Biochemist: A single histidine stands out in this site, on a loop just beyond a helix. The target is a tetracyclin repressor-like C-terminal domain-containing protein from Bosea vaviloviae, and the binder is a nanobody.

Target sequence: MGITRSSFYNAFESREAMFMEALERYLERSPDRALAVVPPEGSVCALITATFKTVCQSLARDVDAKGCLAVNSVGALCNVDAELGPKVAAHMVERLGRIETLLGVAVARGELPHDTDIAATALTLKTFLVGLNVMAKVAPDRAALWSAAGAMLASFGILRESVTREA

Starting nanobody: QVQLQESGGGLVQPGGSLRLSCAASGRTDGIYSMSWFRQAPGKEREFVAVAILSIGRTFYADSVQGRFTVSRDDAKNTVYLQMNSLKPEDTAVYYCAITRRLGPGDSETYWGQGTQVTVSS

Co-folded model of the target and the binder:
Amino acid sequence: MGITRSSFYNAFESREAMFMEALERYLERSPDRALAVVPPEGSVCALITATFKTVCQSLARDVDAKGCLAVNSVGALCNVDAELGPKVAAHMVERLGRIETLLGVAVARGELPHDTDIAATALTLKTFLVGLNVMAKVAPDRAALWSAAGAMLASFGILRESVTREA
Amino acid sequence: QVQLQESGGGLVQPGGSLRLSCAASGRTDGIYSMSWFRQAPGKEREFVAVAILSIGRTFYADSVQGRFTVSRDDAKNTVYLQMNSLKPEDTAVYYCAITRRLGPGDSETYWGQGTQVTVSS
């Protein structure tokens, strides 16, 4: 008994498998990857603040790179490609879930109100990260991007500055 | 004010299971989260899981996702941690914590004494 050559090769390689591998490599190097880690101690809100700052710094450094592979992939594939669309969507949902976990810990540590709408806040943060990636292409001013991100974080009570700018 | 009683720890072989319990008593009005943390010898305390009662959601650390499950019995103010597929890396003292609202914009977190979980062959 042997495996037919056709069935073996059909199971082995696909355009979809190669694309998902590239997306995973991109996400591992993403400047927002710190949001997947719950700090063992200290402030979750400070971690979120620092991560947005790092994202703004990273985006301003390389405006010609496609820092939005995941974002562009959603737009290009989710309503067009029956194989890749669901897989890309699942990765985005997984990453949103990690932000929700982080916010849950912030609530549990008392950094955010006990009745925080975690799902809405996480979606806002994720949506803003997507927006920063897009706006960096047309407005690559690091200070402006950070000013916008800081204002958003402040409106949710998340903004933390480890070094006091005023008393 | 709030007393926490943890139980269910012990020695288990890799791949085994344990169920931890944490019962809250005393001033239990206003409890809005119940969570599990753990601390291995020589390491920092780390997040394991949380149930946010005020919104009905549960969250897990990546290292335990899919292996651990939080559940609760609201009538008893008790949270459980079902731990499956245990690994030596899960060896730690497991702490229960609850956060209670004291008033507008004011809350306090209470900690249990911990229960030892040891995973070794």

How do they meet?

Structural biologist: Every structure and effect here is a prediction, with no binding measurements behind it. The nanobody's CDR2 lies against the target helix running from Glu94 to Arg109 and reaches that histidine, His114. CDR1 and CDR3 meet the helix's end, while framework residues cover target Val38 and Pro40 on another loop. Numbering is sequential along each chain, not an antibody scheme.

Biochemist: What does R57Y in CDR2 do?

Structural biologist: Predicted binding is weaker. Binder Arg57 forms a salt bridge with target Glu100, which a neutral tyrosine cannot reproduce. That may contribute, but the variant has no reliable pose to inspect.

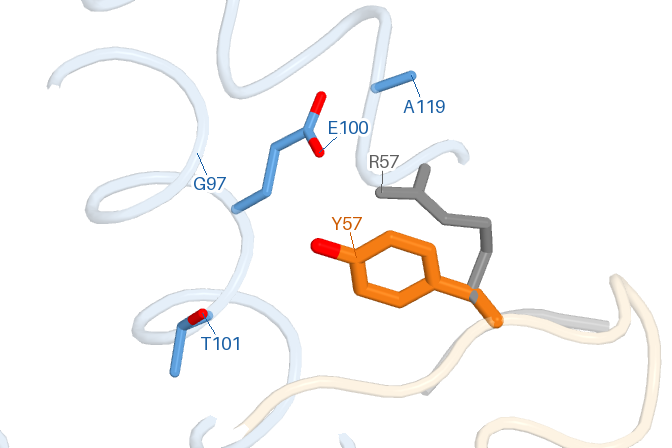
R57Y overlaid on the parent's pose near target Glu100 and Thr101, with the old side chain gray, the new one orange and target residues blue. These views use one predicted model apiece and draw its polar contacts as dashes; a bond that most other predictions lack is treated as absent in the text.

Biochemist: And F59R, further along CDR2?

Structural biologist: It is predicted to impair binding. Binder Phe59 rests on target Glu100, Thr101, Gly104 and Ile118. The arginine variant cannot be placed with confidence, though I suspect a flexible, charged chain covers that patch less well than a flat ring.

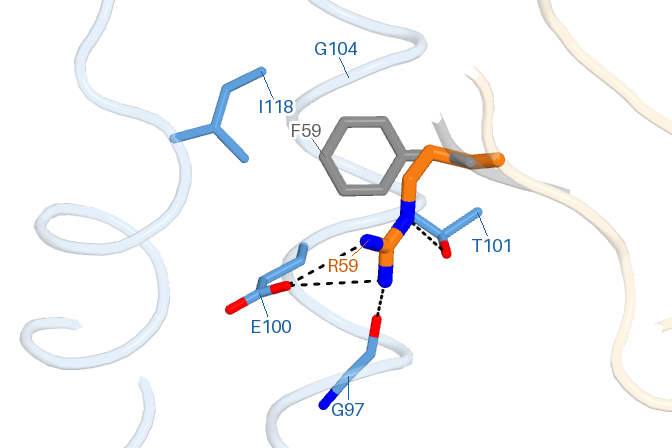
F59R with target Glu100, Thr101, Gly104 and Ile118.

Biochemist: How does T99E in CDR3 fare?

Structural biologist: That variant is expected to be a weaker binder. Binder Thr99 hydrogen-bonds to the backbone of target Ala108. Glutamate is longer and cannot normally donate a hydrogen bond, which may matter, although its position is uncertain.

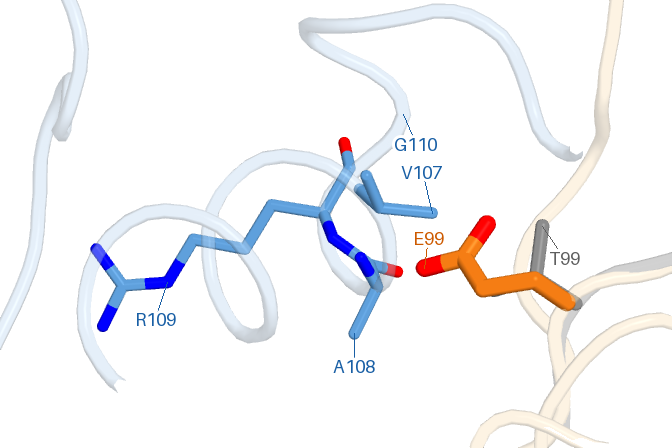
T99E overlaid on the parent's pose beside target Ala108 and Arg109.

Biochemist: What about R57P?

Structural biologist: Again, predicted binding is weaker. Proline removes the charge that pairs with target Glu100 and also constrains the binder's backbone. Without a trustworthy pose, I cannot separate those effects.

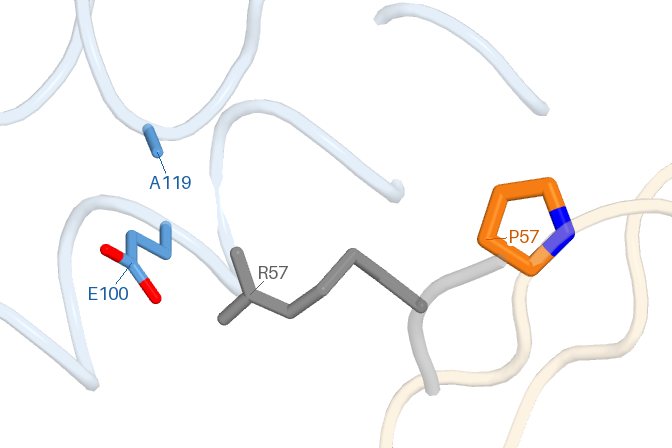
R57P with target Glu100 and Ala119.

Biochemist: Suppose the swap is T99L.

Structural biologist: Leucine is predicted to impair binding too, and its docking is unresolved. It lacks the hydroxyl available for bonding to target Ala108. Since both an acid and a hydrocarbon do worse, threonine's compactness or polarity may be what suits this spot.

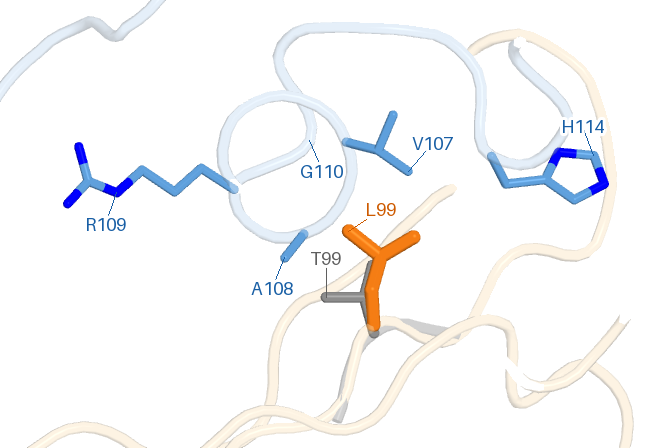
T99L overlaid on the parent's pose near target Ala108, Arg109 and Gly110.

Biochemist: What happens with S107T, also in CDR3?

Structural biologist: Predicted binding is much stronger. Binder Ser107 only grazes target Gly110, whereas threonine hydrogen-bonds to the backbone of target Arg109. Its extra methyl may help orient the hydroxyl. The interface shifts as well: binder Arg45 gains contact with target Pro40 and binder Ile55 with target His114, while binder Tyr32 leaves target Val107 and binder Arg101 leaves His114. The gain may therefore reach beyond one bond. This variant becomes the parent sequence.

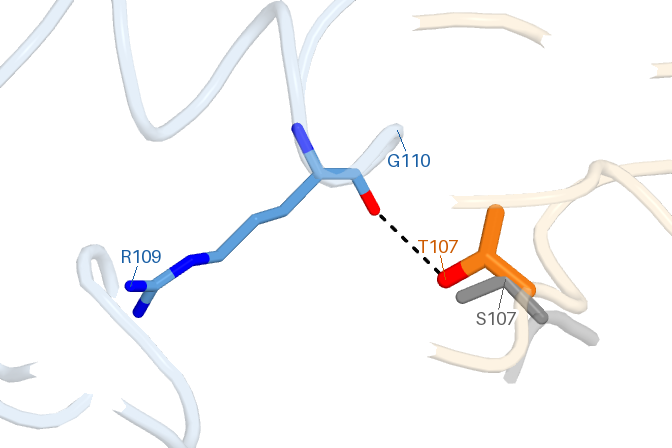
S107T beside target Arg109 and Gly110, with the old binder overlaid on the new pose.

Biochemist: On that background, what does R57V do?

Structural biologist: It is expected to be a far weaker binder, with no dependable pose. Yet in this parent, binder Arg57 merely brushes target Ile118, and the salt bridge is absent. That bridge alone cannot account for all three swaps here, and the contacts leave this loss unexplained.

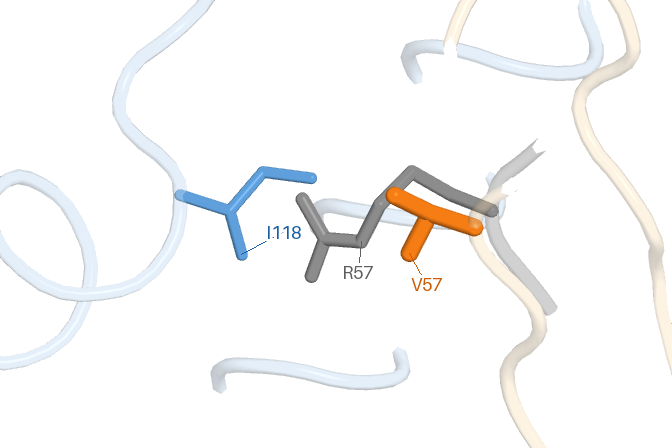
R57V with target Ile118.

Biochemist: And I52E in CDR2?

Structural biologist: Predicted binding is much weaker. Binder Ile52 sits against target Gly104, Val107 and Ala108, and glutamate keeps only Ala108. Binder Phe59 also loses target Glu100 and Thr101. Binder Tyr32 gains target Gly110, and binder Trp111 a hydrogen bond to target Glu41, but these apparently cannot offset putting a charge on a nonpolar patch.

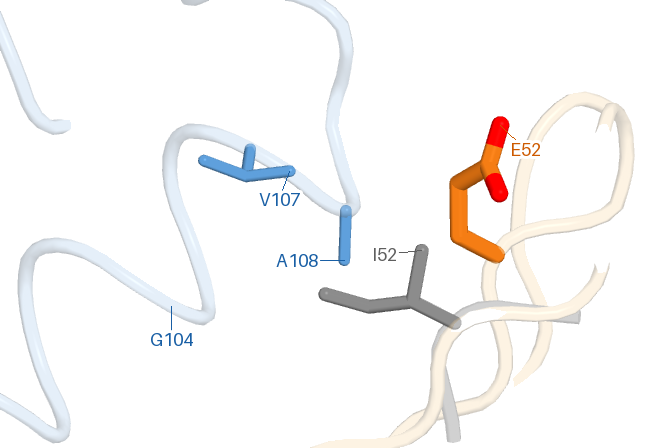
I52E with target Gly104, Val107 and Ala108.

Biochemist: What comes of S54F in the same loop?

Structural biologist: The swap is predicted to impair binding. Binder Ser54 hardly reaches target His114 in this parent, and phenylalanine does lie against it. That added contact does not explain the loss; perhaps the large ring is awkward to accommodate.

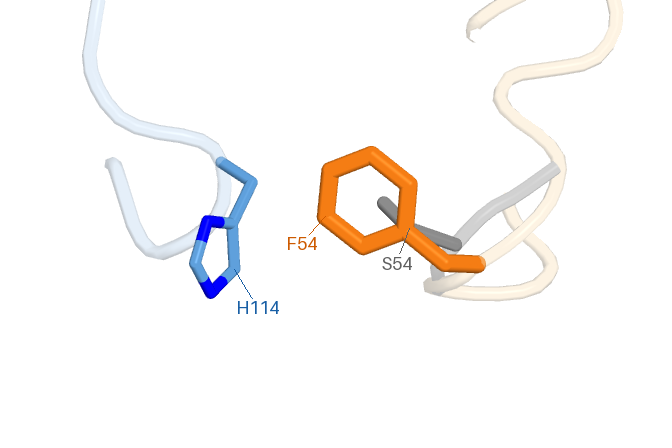
S54F with target His114.

Biochemist: How about T99F?

Structural biologist: This one is expected to be a weaker binder. Binder Thr99 now leans on target Arg109, as does phenylalanine. Binder Tyr32 even gains target Gly110, and binder Trp111 hydrogen-bonds to target Glu41. The contacts offer no clear cause, but all three replacements are larger than threonine, so size may count.

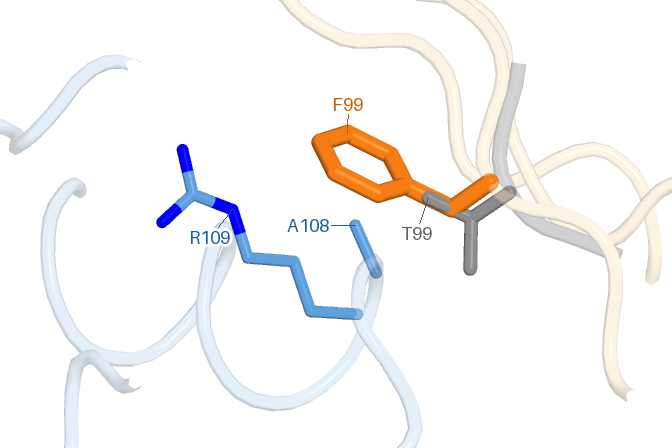
T99F with target Ala108 and Arg109.

Biochemist: What is the result for S54I?

Structural biologist: Predicted binding is stronger. Isoleucine turns serine's glancing touch into packing against target His114. Phenylalanine reaches the same residue, so I infer that shape matters, with a smaller, branched hydrocarbon fitting better. The parent sequence now carries S107T and S54I.

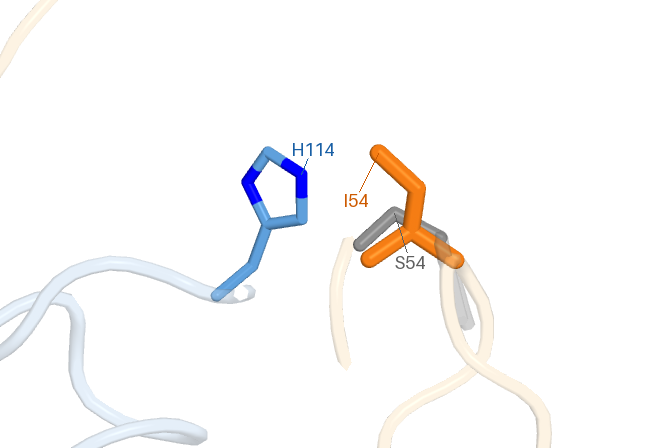
S54I with target His114.

Biochemist: And I52R?

Structural biologist: It is predicted to impair binding severely. The parent's Ile52 covers target Gly104, Val107 and Ala108, while the arginine variant finds no convincing placement. With either charge doing badly, this stretch of helix seems to favor a nonpolar partner.

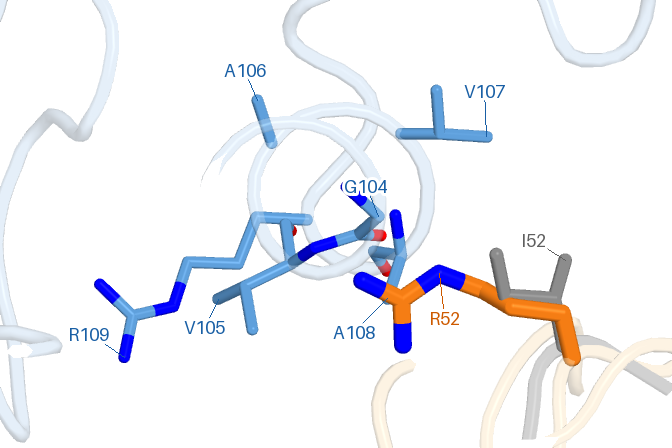
I52R overlaid on the parent's pose near target Gly104, Val107 and Ala108.

Biochemist: What does I55N in CDR2 change?

Structural biologist: Predicted binding is essentially unchanged. Binder Ile55 lies against target His114, and asparagine instead hydrogen-bonds to that residue's backbone. Binder Arg57 gains a hydrogen bond to the backbone of target Thr116 and contact with target Ile118. Meanwhile binder Tyr32, Ile52 and Phe59 lose target His114, Gly104 and Glu100, respectively. Gains and losses seem to cancel, and the parent sequence keeps isoleucine.

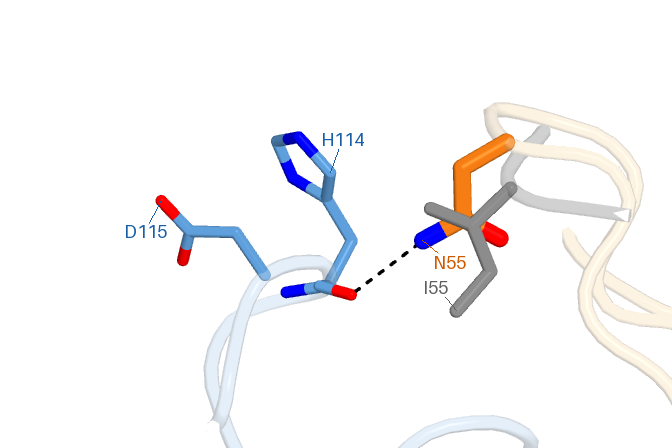
I55N with target His114 and Asp115.

Biochemist: Over in CDR1, what about S33P?

Structural biologist: Expect a much weaker binder. Binder Ser33 nestles against target Ala108 and hydrogen-bonds to its backbone. Proline has neither a hydroxyl nor a backbone NH to donate, and its ring may crowd the approach. That is inference, since the pose is unreliable.

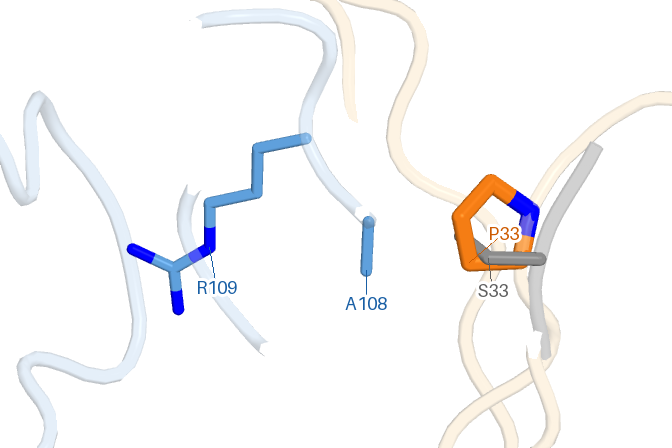
S33P overlaid on the parent's pose beside target Ala108 and Arg109.

Biochemist: How does T107Q compare?

Structural biologist: Predicted binding is weaker. Binder Thr107's hydrogen bond to the backbone of target Arg109 disappears, and glutamine only skims target Arg109 and Gly110. Its longer, more flexible chain may place the polar group less well.

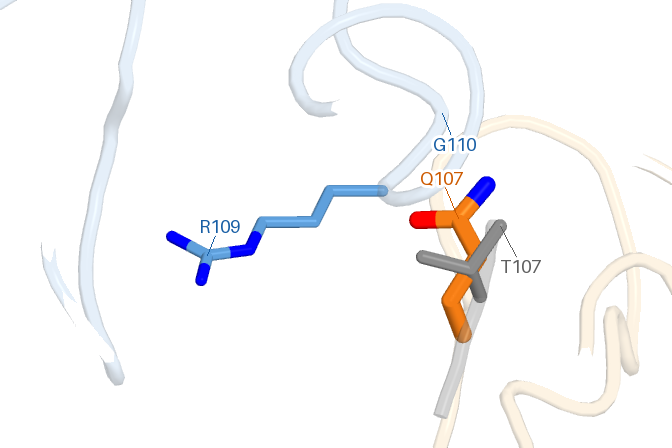
T107Q with target Arg109 and Gly110.

Biochemist: And S33Y?

Structural biologist: Tyrosine is predicted to impair binding greatly, and its placement is doubtful. It keeps a hydroxyl, but at the far end of a large ring. Given how closely binder Ser33 meets target Ala108, there is probably too little room.

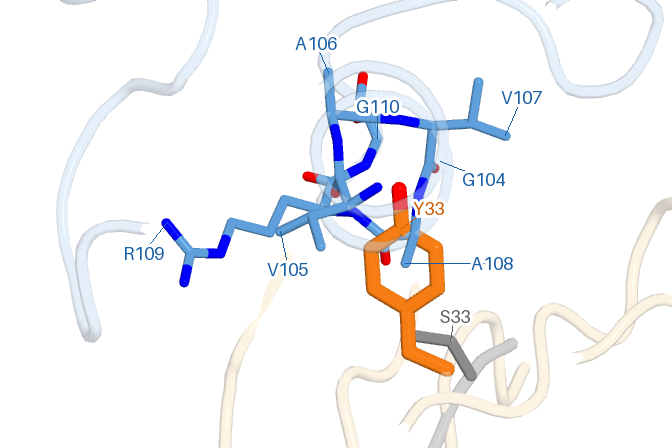
S33Y overlaid on the parent's pose near target Val107, Ala108 and Arg109.

Biochemist: What does S33G do?

Structural biologist: It is predicted to improve binding. In place of serine's contacts, glycine makes a backbone-to-backbone hydrogen bond with target Ala108. Having no side chain plausibly lets the main chains meet, which fits the losses with proline and tyrosine. Binder Tyr32 moves from target His114 to Gly110, and binder Phe37 and Val50 gain target Pro39 and Val105, respectively. Binder Asp62 loses its packing against target Arg98, and binder Thr107 its hydrogen bond to target Arg109. The swap joins the parent sequence.

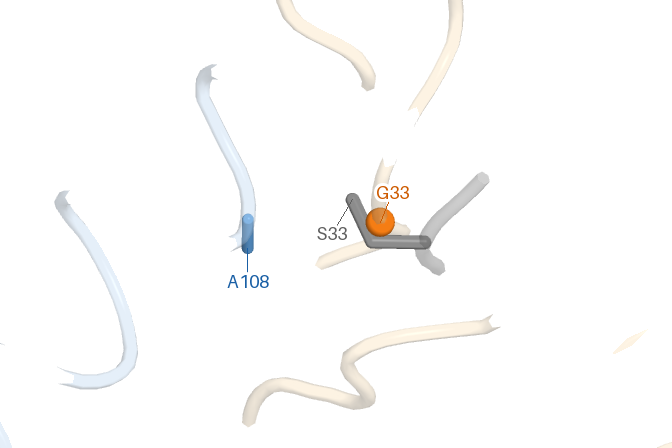
S33G with target Ala108.

Biochemist: Which design comes out best overall?

Structural biologist: The one combining S107T, S54I and S33G. It is expected to be a much stronger binder than the starting nanobody, and its interface is modelled with confidence.

Final sequence: QVQLQESGGGLVQPGGSLRLSCAASGRTDGIYGMSWFRQAPGKEREFVAVAILIIGRTFYADSVQGRFTVSRDDAKNTVYLQMNSLKPEDTAVYYCAITRRLGPGDTETYWGQGTQVTVSS

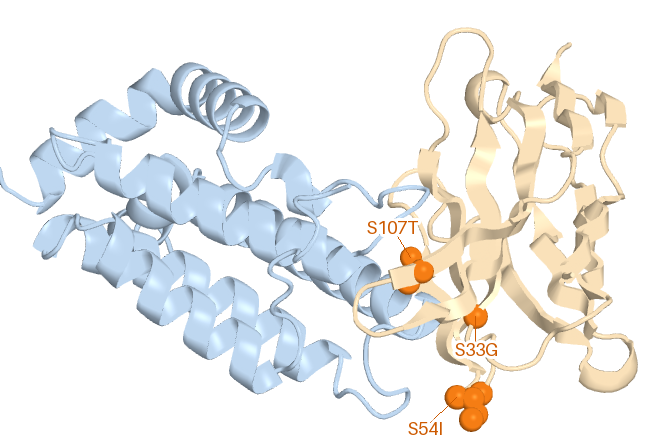
The whole final complex, with the target pale blue, the binder pale orange and side chains that differ from the start as orange spheres.

Biochemist: So what does this target want from a binder?

Structural biologist: The predictions favor nonpolar cover along the helix: binder Ile52 on target Gly104, Val107 and Ala108, and binder Phe59 on target Glu100, Thr101, Gly104 and Ile118. At the helix's end they favor glycine at binder position 33, bonded to the backbone of target Ala108, and a compact threonine at binder 99. Beside target His114, isoleucine suits binder 54, while 55 accepts isoleucine or asparagine. Binder Thr107 and Arg57 are also preferred, although neither has a notable contact in the final model.

The framework contributes too, though no swap tests it. Binder Phe37, Phe47 and Trp111 cover the target loop from Val38 to Glu41, and binder Asp62 forms a salt bridge with target Arg98 despite lying near the like-charged target Glu94.

On the binder, the predictions argue against charge at 52, arginine at 59, proline or bulk at 33, larger side chains at 99, phenylalanine at 54, glutamine at 107, and tyrosine, proline or valine at 57.